The target is peptide deformylase from bacteria, the enzyme that trims the formyl group from the first methionine of newly made proteins; the chain shown may be one domain of it. The binder is a nanobody, a single antibody domain that reaches its target mainly through three loops. Both the structures and the outcomes below are computed, from predicted complexes scored at the interface, and nothing here has been measured.

Target sequence: MPKNHICLYPDEVLKIRAGEIGNIDLEIIDLAEDMKNIMYTAPGVGLAAPQVGFSRRLILVDPTANKEPGNLTTLINPVIIEQEGSDTDSEMCLSVPEVSVDVPRAERIVVQGVTLEGKEIRIEAEGFLARIFQHEIDHLDGKVILDYASHLKRSIYLKKRKKGKL

Starting binder sequence: QVQLQESGGGSVQAGGSLKLSCAASGRISKGFSMGWFRQAPGQDREFVATIFWFGSTEYADSVKGRFTISRDNAKNTGYLQMNSLKPEDTAVYYCAANAFFPSTLEAFYLYWGQGTQVTVSS

Modelled complex:
Amino acid sequence: MPKNHICLYPDEVLKIRAGEIGNIDLEIIDLAEDMKNIMYTAPGVGLAAPQVGFSRRLILVDPTANKEPGNLTTLINPVIIEQEGSDTDSEMCLSVPEVSVDVPRAERIVVQGVTLEGKEIRIEAEGFLARIFQHEIDHLDGKVILDYASHLKRSIYLKKRKKGKL
Amino acid sequence: QVQLQESGGGSVQAGGSLKLSCAASGRISKGFSMGWFRQAPGQDREFVATIFWFGSTEYADSVKGRFTISRDNAKNTGYLQMNSLKPEDTAVYYCAANAFFPSTLEAFYLYWGQGTQVTVSS
């Protein structure tokens, strides 16, 4: 069976800190390929491994959702090492369906991580691209966009989720 | 937080042209895509065209070659140039916008205008 199921809030894997990747073995390469297929089919502009049930520090980012090939970034163990500015804008999440949340993010970041080939790289990102990276890195720390919503909005959302599961 | 207002609808003879406009106000995100959907009487609303924040466009097969979507970011306005209109293009046309997901699917569009009527007579 292909791994084409996206975990939905409040699944536990979305709430815990994902483990670092020490070895880039076949399991990690296969995971990245599965995530790419899932992200582009959804469609999405970003995906973190916890969203597909793997508590690992791996993210994919493509602000064009493969509409313009060559824009996919795959990062292992990403860390934001610089950030500047602040902008609040609407976000949606494949793991938190049917809601948008206004989320403050840095306008510019430098993210450091490791490629699937094992090379350490730094990426300067700004605007929407910076927002996507910060969104996906939040997933690695067990954070979802609903964590930025008011208590009331979160409570209403959880109530709807429970009714839909009945 | 974003409000959309359509204009430019009306009646034309088959083979004619119309240009629809969609003015956006409020906070405009850098990931903001604008699209057009239409709904004929008794039918589900259907995708017509979208222009993504990175400039690429997509069209429904039924309008390819006849319709052109564009946007003027300085005016926060999108446009739908409709040429070679047919009676089956008769519908209420809705401007719609999304942020975050570059999609043609209605479910990903968070913001909607009130609609403008386009009528194409034989």

Residues are numbered sequentially along each chain shown. The target's site mixes greasy and charged surface. V45, P63, A65, M92, L94, F128 and I132 offer apolar contact, D87, D89, E91 and D102 carry negative charge, and K67 and R131 carry positive charge. In the starting model, the binder's first loop sets R27 in a salt bridge with target D87 and S29 in a hydrogen bond with D89. The second loop places F52, W53 and F54 around K67, V45 and F128, with E58 paired to K67. The third loop supplies F100, F101, P102, F108 and L110 for apolar contact, and Y111 for a hydrogen bond to S90.

Trial 1 makes two swaps in the starting design, S to Q at position 29 and Y to N at position 111. Together they are predicted to diminish binding. S29 hydrogen-bonds to target D89 and Y111 to S90, and the model of the variant is too uncertain to show what replaces either bond. Both new side chains are polar, so polarity alone does not seem to be enough, but the pair cannot be separated. The start remains the best design so far.

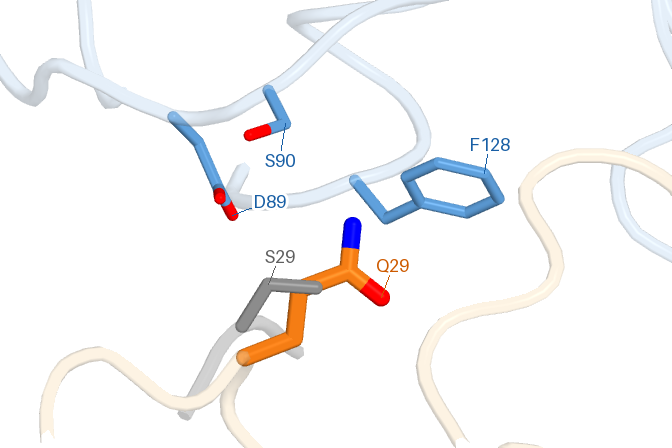
S to Q at position 29, with the old side chain in gray, the new one in orange and target residues D89, S90 and F128 in blue; the variant is laid onto the earlier design's pose. These views use one predicted model apiece and draw its polar contacts as dashes; the description keeps to bonds found in a majority of the models.

Trial 2 pairs F to N at position 54 with P to I at position 102. The calculation strongly disfavors the pair. F54, in the second loop, lies against T64, K67 and E68 of the target, while P102, in the third, touches V45 and A65. The variant has no trustworthy placement, so its contacts cannot be read. Asparagine is smaller and more polar than phenylalanine, which may cost contact at 54, but the trial does not show which swap does the harm. Neither is kept.

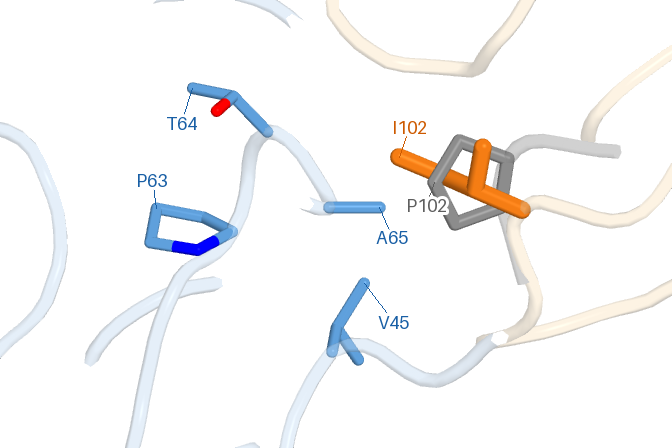
P to I at position 102, near target residues V45, P63, T64 and A65.

Trial 3 is a single swap, F to R at position 101, and predicted affinity stays about level. F101 rests on G44, M92, C93 and L94 of the target. R101 keeps only L94 from that group, but its side chain gains hydrogen bonds to the backbone of A42 and P43. Nearby, F100 loses its contact with H135. A plausible reading is that the new polar contacts roughly pay for the lost apolar ones. With no clear gain, F101 stays.

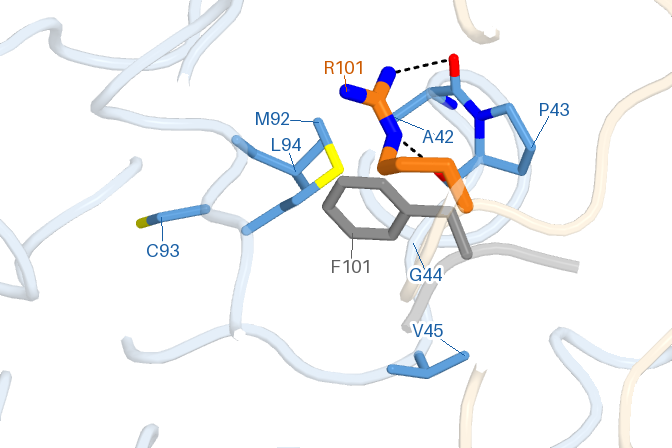
F to R at position 101, with target residues A42, P43, G44, M92, C93 and L94 among those drawn.

Trial 4 puts a different residue at the same place, F to W at position 101, and this version underperforms in silico. The starting phenylalanine already fits among G44, M92, C93 and L94, and the model cannot settle where the tryptophan goes. Its larger, rigid ring system may be hard to accommodate here, whereas arginine is long but flexible. The start is still the one to beat.

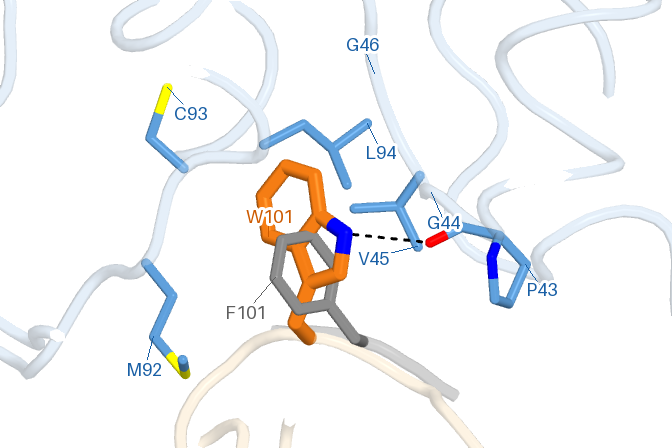
F to W at position 101, with target residues P43, G44, V45, M92, C93 and L94 among those drawn.

Trial 5 moves one residue back, with F to H at position 100. Predicted affinity falls. F100 has the widest apolar contact in the starting interface, touching E91, M92, F128, R131 and H135 of the target. Histidine is also aromatic, but it is smaller and more polar, which probably suits this largely greasy contact less well. The variant's own contacts are too unsure to confirm that, and F100 is retained.

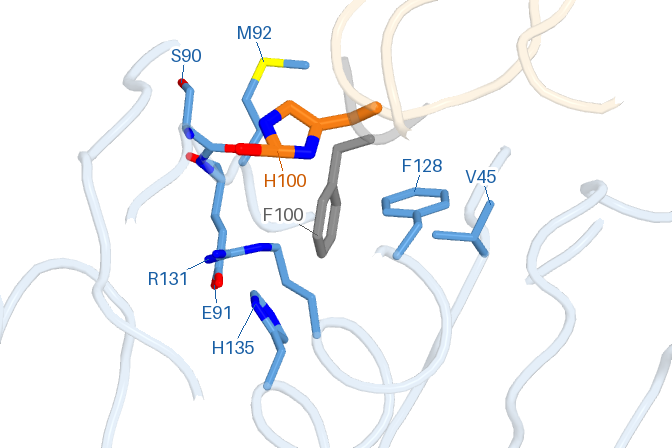
F to H at position 100, facing target residues E91, M92, F128, R131 and H135.

Trial 6 returns to the first loop with S to D at position 29, a swap disfavored by the calculation. The serine's partner is D89, itself negatively charged, and D87 is part of the same site. Aspartate would bring like charge toward like, so repulsion is a likely cause, although the model offers no dependable pose to check. S29 stays.

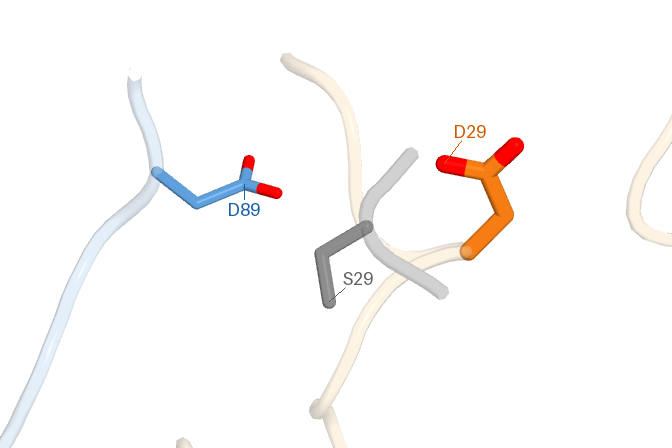
S to D at position 29, beside target residue D89.

Trial 7 swaps W to L at position 53, in the second loop, and predicted affinity drops steeply. W53 lies against V45 and F128 of the target. Leucine is still apolar but smaller and not aromatic, so it probably covers less of that surface. Where it would actually sit is unclear from the model. The tryptophan is kept.

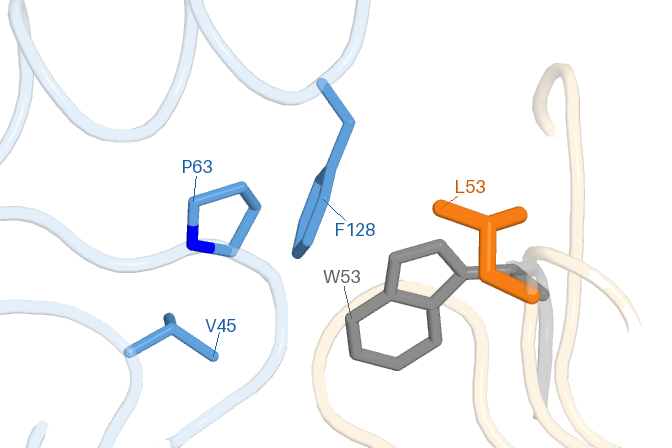
W to L at position 53, near target residues V45, P63 and F128, with the variant laid onto the earlier design's pose.

Trial 8 tests P to D at position 102, and the result is a large predicted loss. P102 touches V45 and A65, two small apolar residues of the target. A charged aspartate has little to gain from such neighbors and would have to shed water to approach them, which may explain the drop. Its modelled position is unreliable, and the swap is not carried forward.

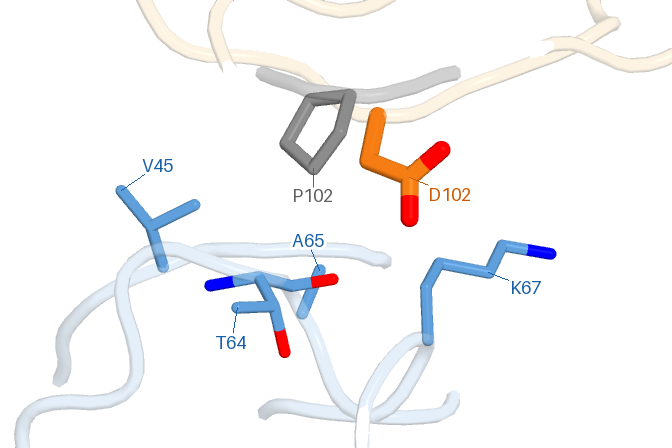
P to D at position 102, near target residues V45, T64, A65 and K67.

Trial 9 combines G to K at position 31 with F to Y at position 100. This pair badly underperforms in silico. G31, in the first loop, makes only slight contact with target F128, while F100 covers E91, M92, F128, R131 and H135. The swaps add a long, positively charged side chain at one position and a hydroxyl at the other. Either could disturb the fit, but the uncertain model cannot say which does, so both are dropped.

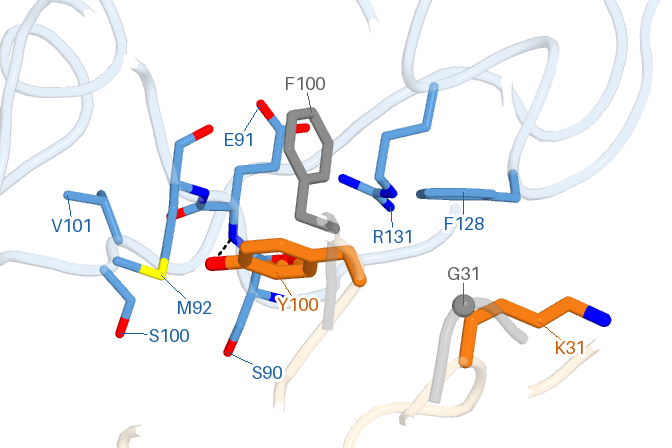
G to K at position 31 and F to Y at position 100, with target residues S90, E91, M92, F128 and R131 among those drawn.

Trial 10 makes F to W at position 100, and it is predicted to boost binding by a large margin. W100 keeps every target contact of F100 and adds V45 and I132, while its side chain forms a hydrogen bond to the backbone of S90. P102 also comes to touch K67. The larger aromatic surface, joined by one polar contact, likely accounts for much of the gain. The start with W100 becomes the best design so far.

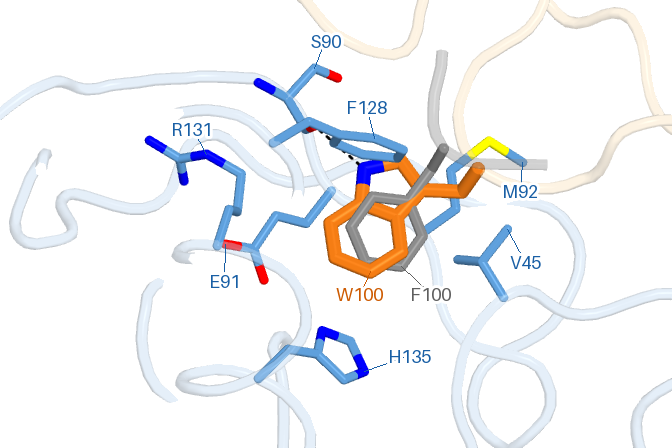
F to W at position 100, among target residues V45, S90, E91, M92, F128, R131 and H135.

Trial 11, built on that design, swaps W to Y at position 53. Predicted affinity falls. Y53 keeps two features of W53, the contact with F128 and the side chain's hydrogen bond to the backbone of P63, but it loses V45. Elsewhere F101 gains G44, while R27 loses D102 and P102 loses K67. Tyrosine's smaller ring probably leaves apolar surface uncovered, in keeping with the leucine result. W53 stays, alongside W100.

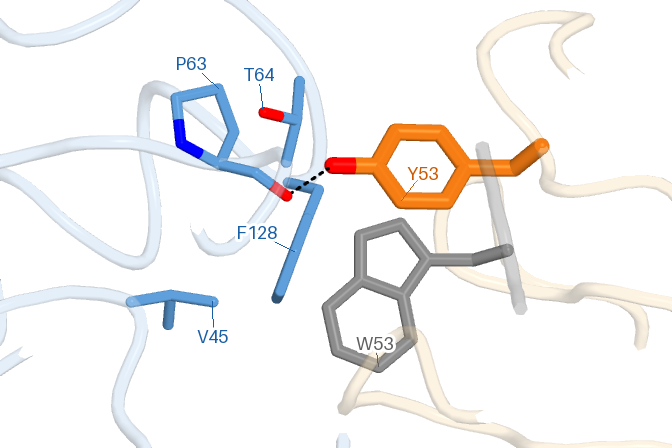
W to Y at position 53, near target residues V45, P63, T64 and F128.

Trial 12 repeats F to R at position 101, now beside W100, and this time the swap is favored by the calculation. R101 gives up M92 and C93 but holds L94, and its side chain again hydrogen-bonds to the backbone of A42 and P43. The contacts closely resemble those made beside F100, where the swap was neutral. The changed neighbor may therefore matter, though the contacts do not show how. R101 joins W100 in the best design so far.

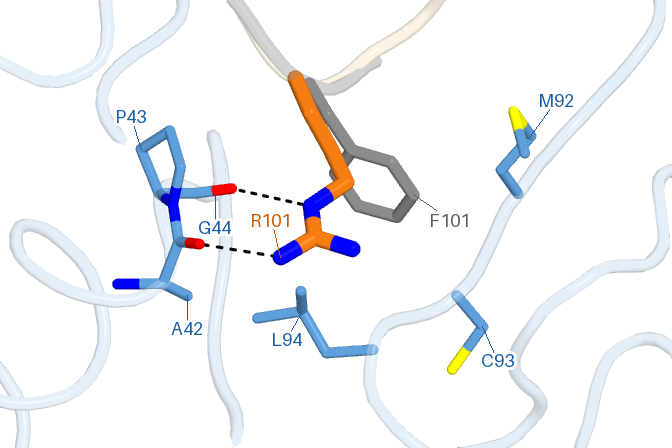
F to R at position 101, near target residues A42, P43, M92, C93 and L94.

Trial 13 swaps F to H at position 108, late in the third loop, and the prediction hardly moves. F108 rests on P43, while H108 makes only faint contact with A42 and P43. Small gains appear elsewhere: S29 hydrogen-bonds to the backbone of S90, A99 meets M92 and S103 meets P43. These may offset the weaker contact at 108. F108 is kept.

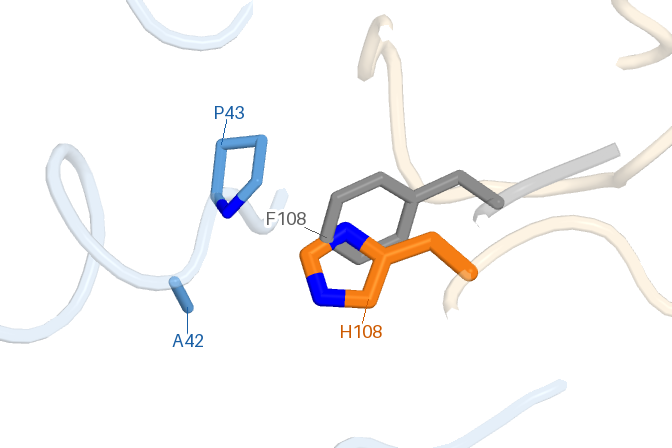
F to H at position 108, near target residues A42 and P43.

Trial 14 swaps S to G at position 103, and it is predicted to diminish binding severely. S103 has no lasting contact with the target, so the contacts do not explain the loss. Glycine allows a backbone more freedom, and a looser third loop is one possible cause. The serine remains.

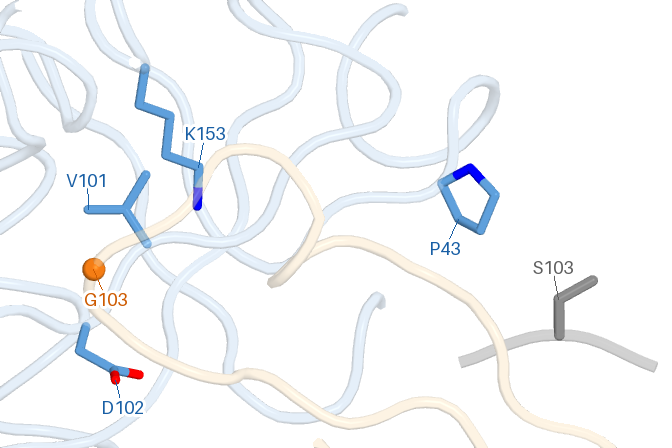
S to G at position 103, with target residues P43, V101, D102 and K153, the variant laid onto the earlier design's pose.

Trial 15 combines F to W at position 52 with P to F at position 102. The pair outperforms the best design so far in silico. W52 keeps the contact with K67 that F52 had. F102 gives up K67, holds A65 and adds V45 and F128, while W53 gains P63 and loses V45. The added aromatic surface at 102 is a likely contributor, but the trial does not isolate either swap. Both go forward with W100 and R101.

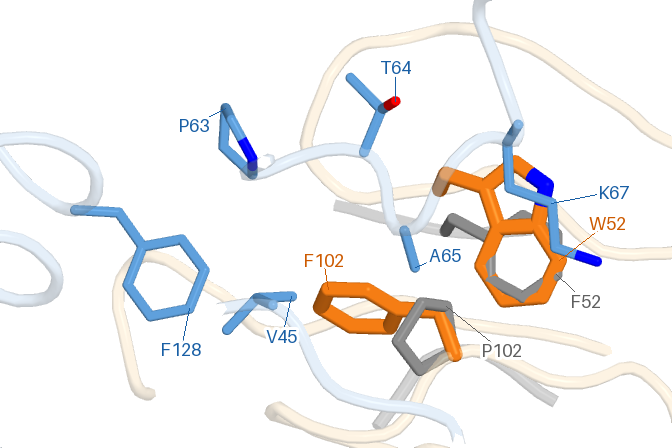
F to W at position 52 and P to F at position 102, near target residues V45, P63, A65, K67 and F128.

Trial 16 swaps W to K at position 100, and predicted affinity falls sharply. W100 touches V45, E91, M92, F128, R131, I132 and H135, and hydrogen-bonds to the backbone of S90. Lysine has no aromatic surface and brings positive charge near R131, so it probably suits the site poorly, although its pose is unresolved. W100 stays.

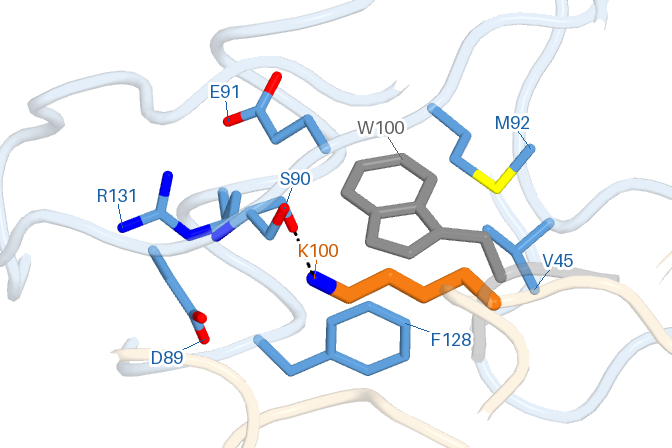
W to K at position 100, near target residues V45, S90, E91, M92, F128 and R131.

The overall best is therefore the design from trial 15, carrying W52, W100, R101 and F102, and it is predicted to bind far better than the start.

Final binder sequence: QVQLQESGGGSVQAGGSLKLSCAASGRISKGFSMGWFRQAPGQDREFVATIWWFGSTEYADSVKGRFTISRDNAKNTGYLQMNSLKPEDTAVYYCAANAWRFSTLEAFYLYWGQGTQVTVSS

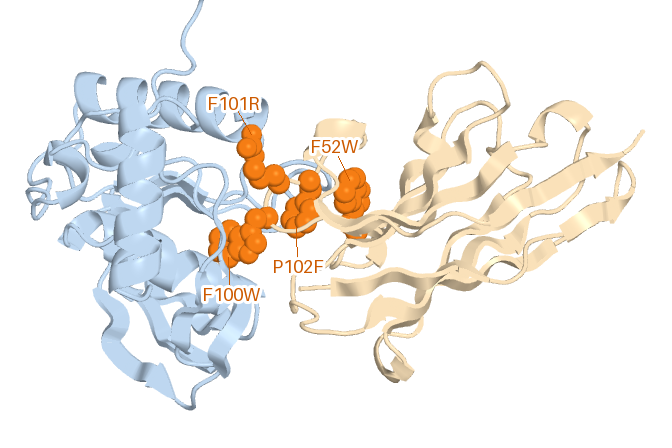
The whole final complex, with the target in pale blue, the binder in pale orange and the side chains that differ from the start as orange spheres.

What the predictions favor is a broad aromatic contact, framed by well-placed charge. Position 100 carries the most: it wants tryptophan over V45, M92, F128 and I132, and histidine and lysine there both lose. Tyrosine also fails, though only alongside a swap at 31. Position 53 also wants tryptophan, since leucine and tyrosine each fall short. Position 102 should avoid aspartate; phenylalanine looks promising there and isoleucine doubtful, but each was tried only with a second swap. At 52, phenylalanine and tryptophan both reach K67, and any advantage of tryptophan is unproven.

Position 101 favors a long, flexible arginine that can reach the backbone of A42 and P43, at least beside W100, and disfavors tryptophan. At 29, a small neutral serine suits D89 better than aspartate. In the final model, R27 and K30 pair with D102 and D87, and E58 pairs with K67, so keeping those charges seems prudent, though none was tested by a swap. Position 108 tolerates histidine as well as phenylalanine. Position 103 is a caution: a residue without a lasting target contact can still matter, and glycine there is best avoided.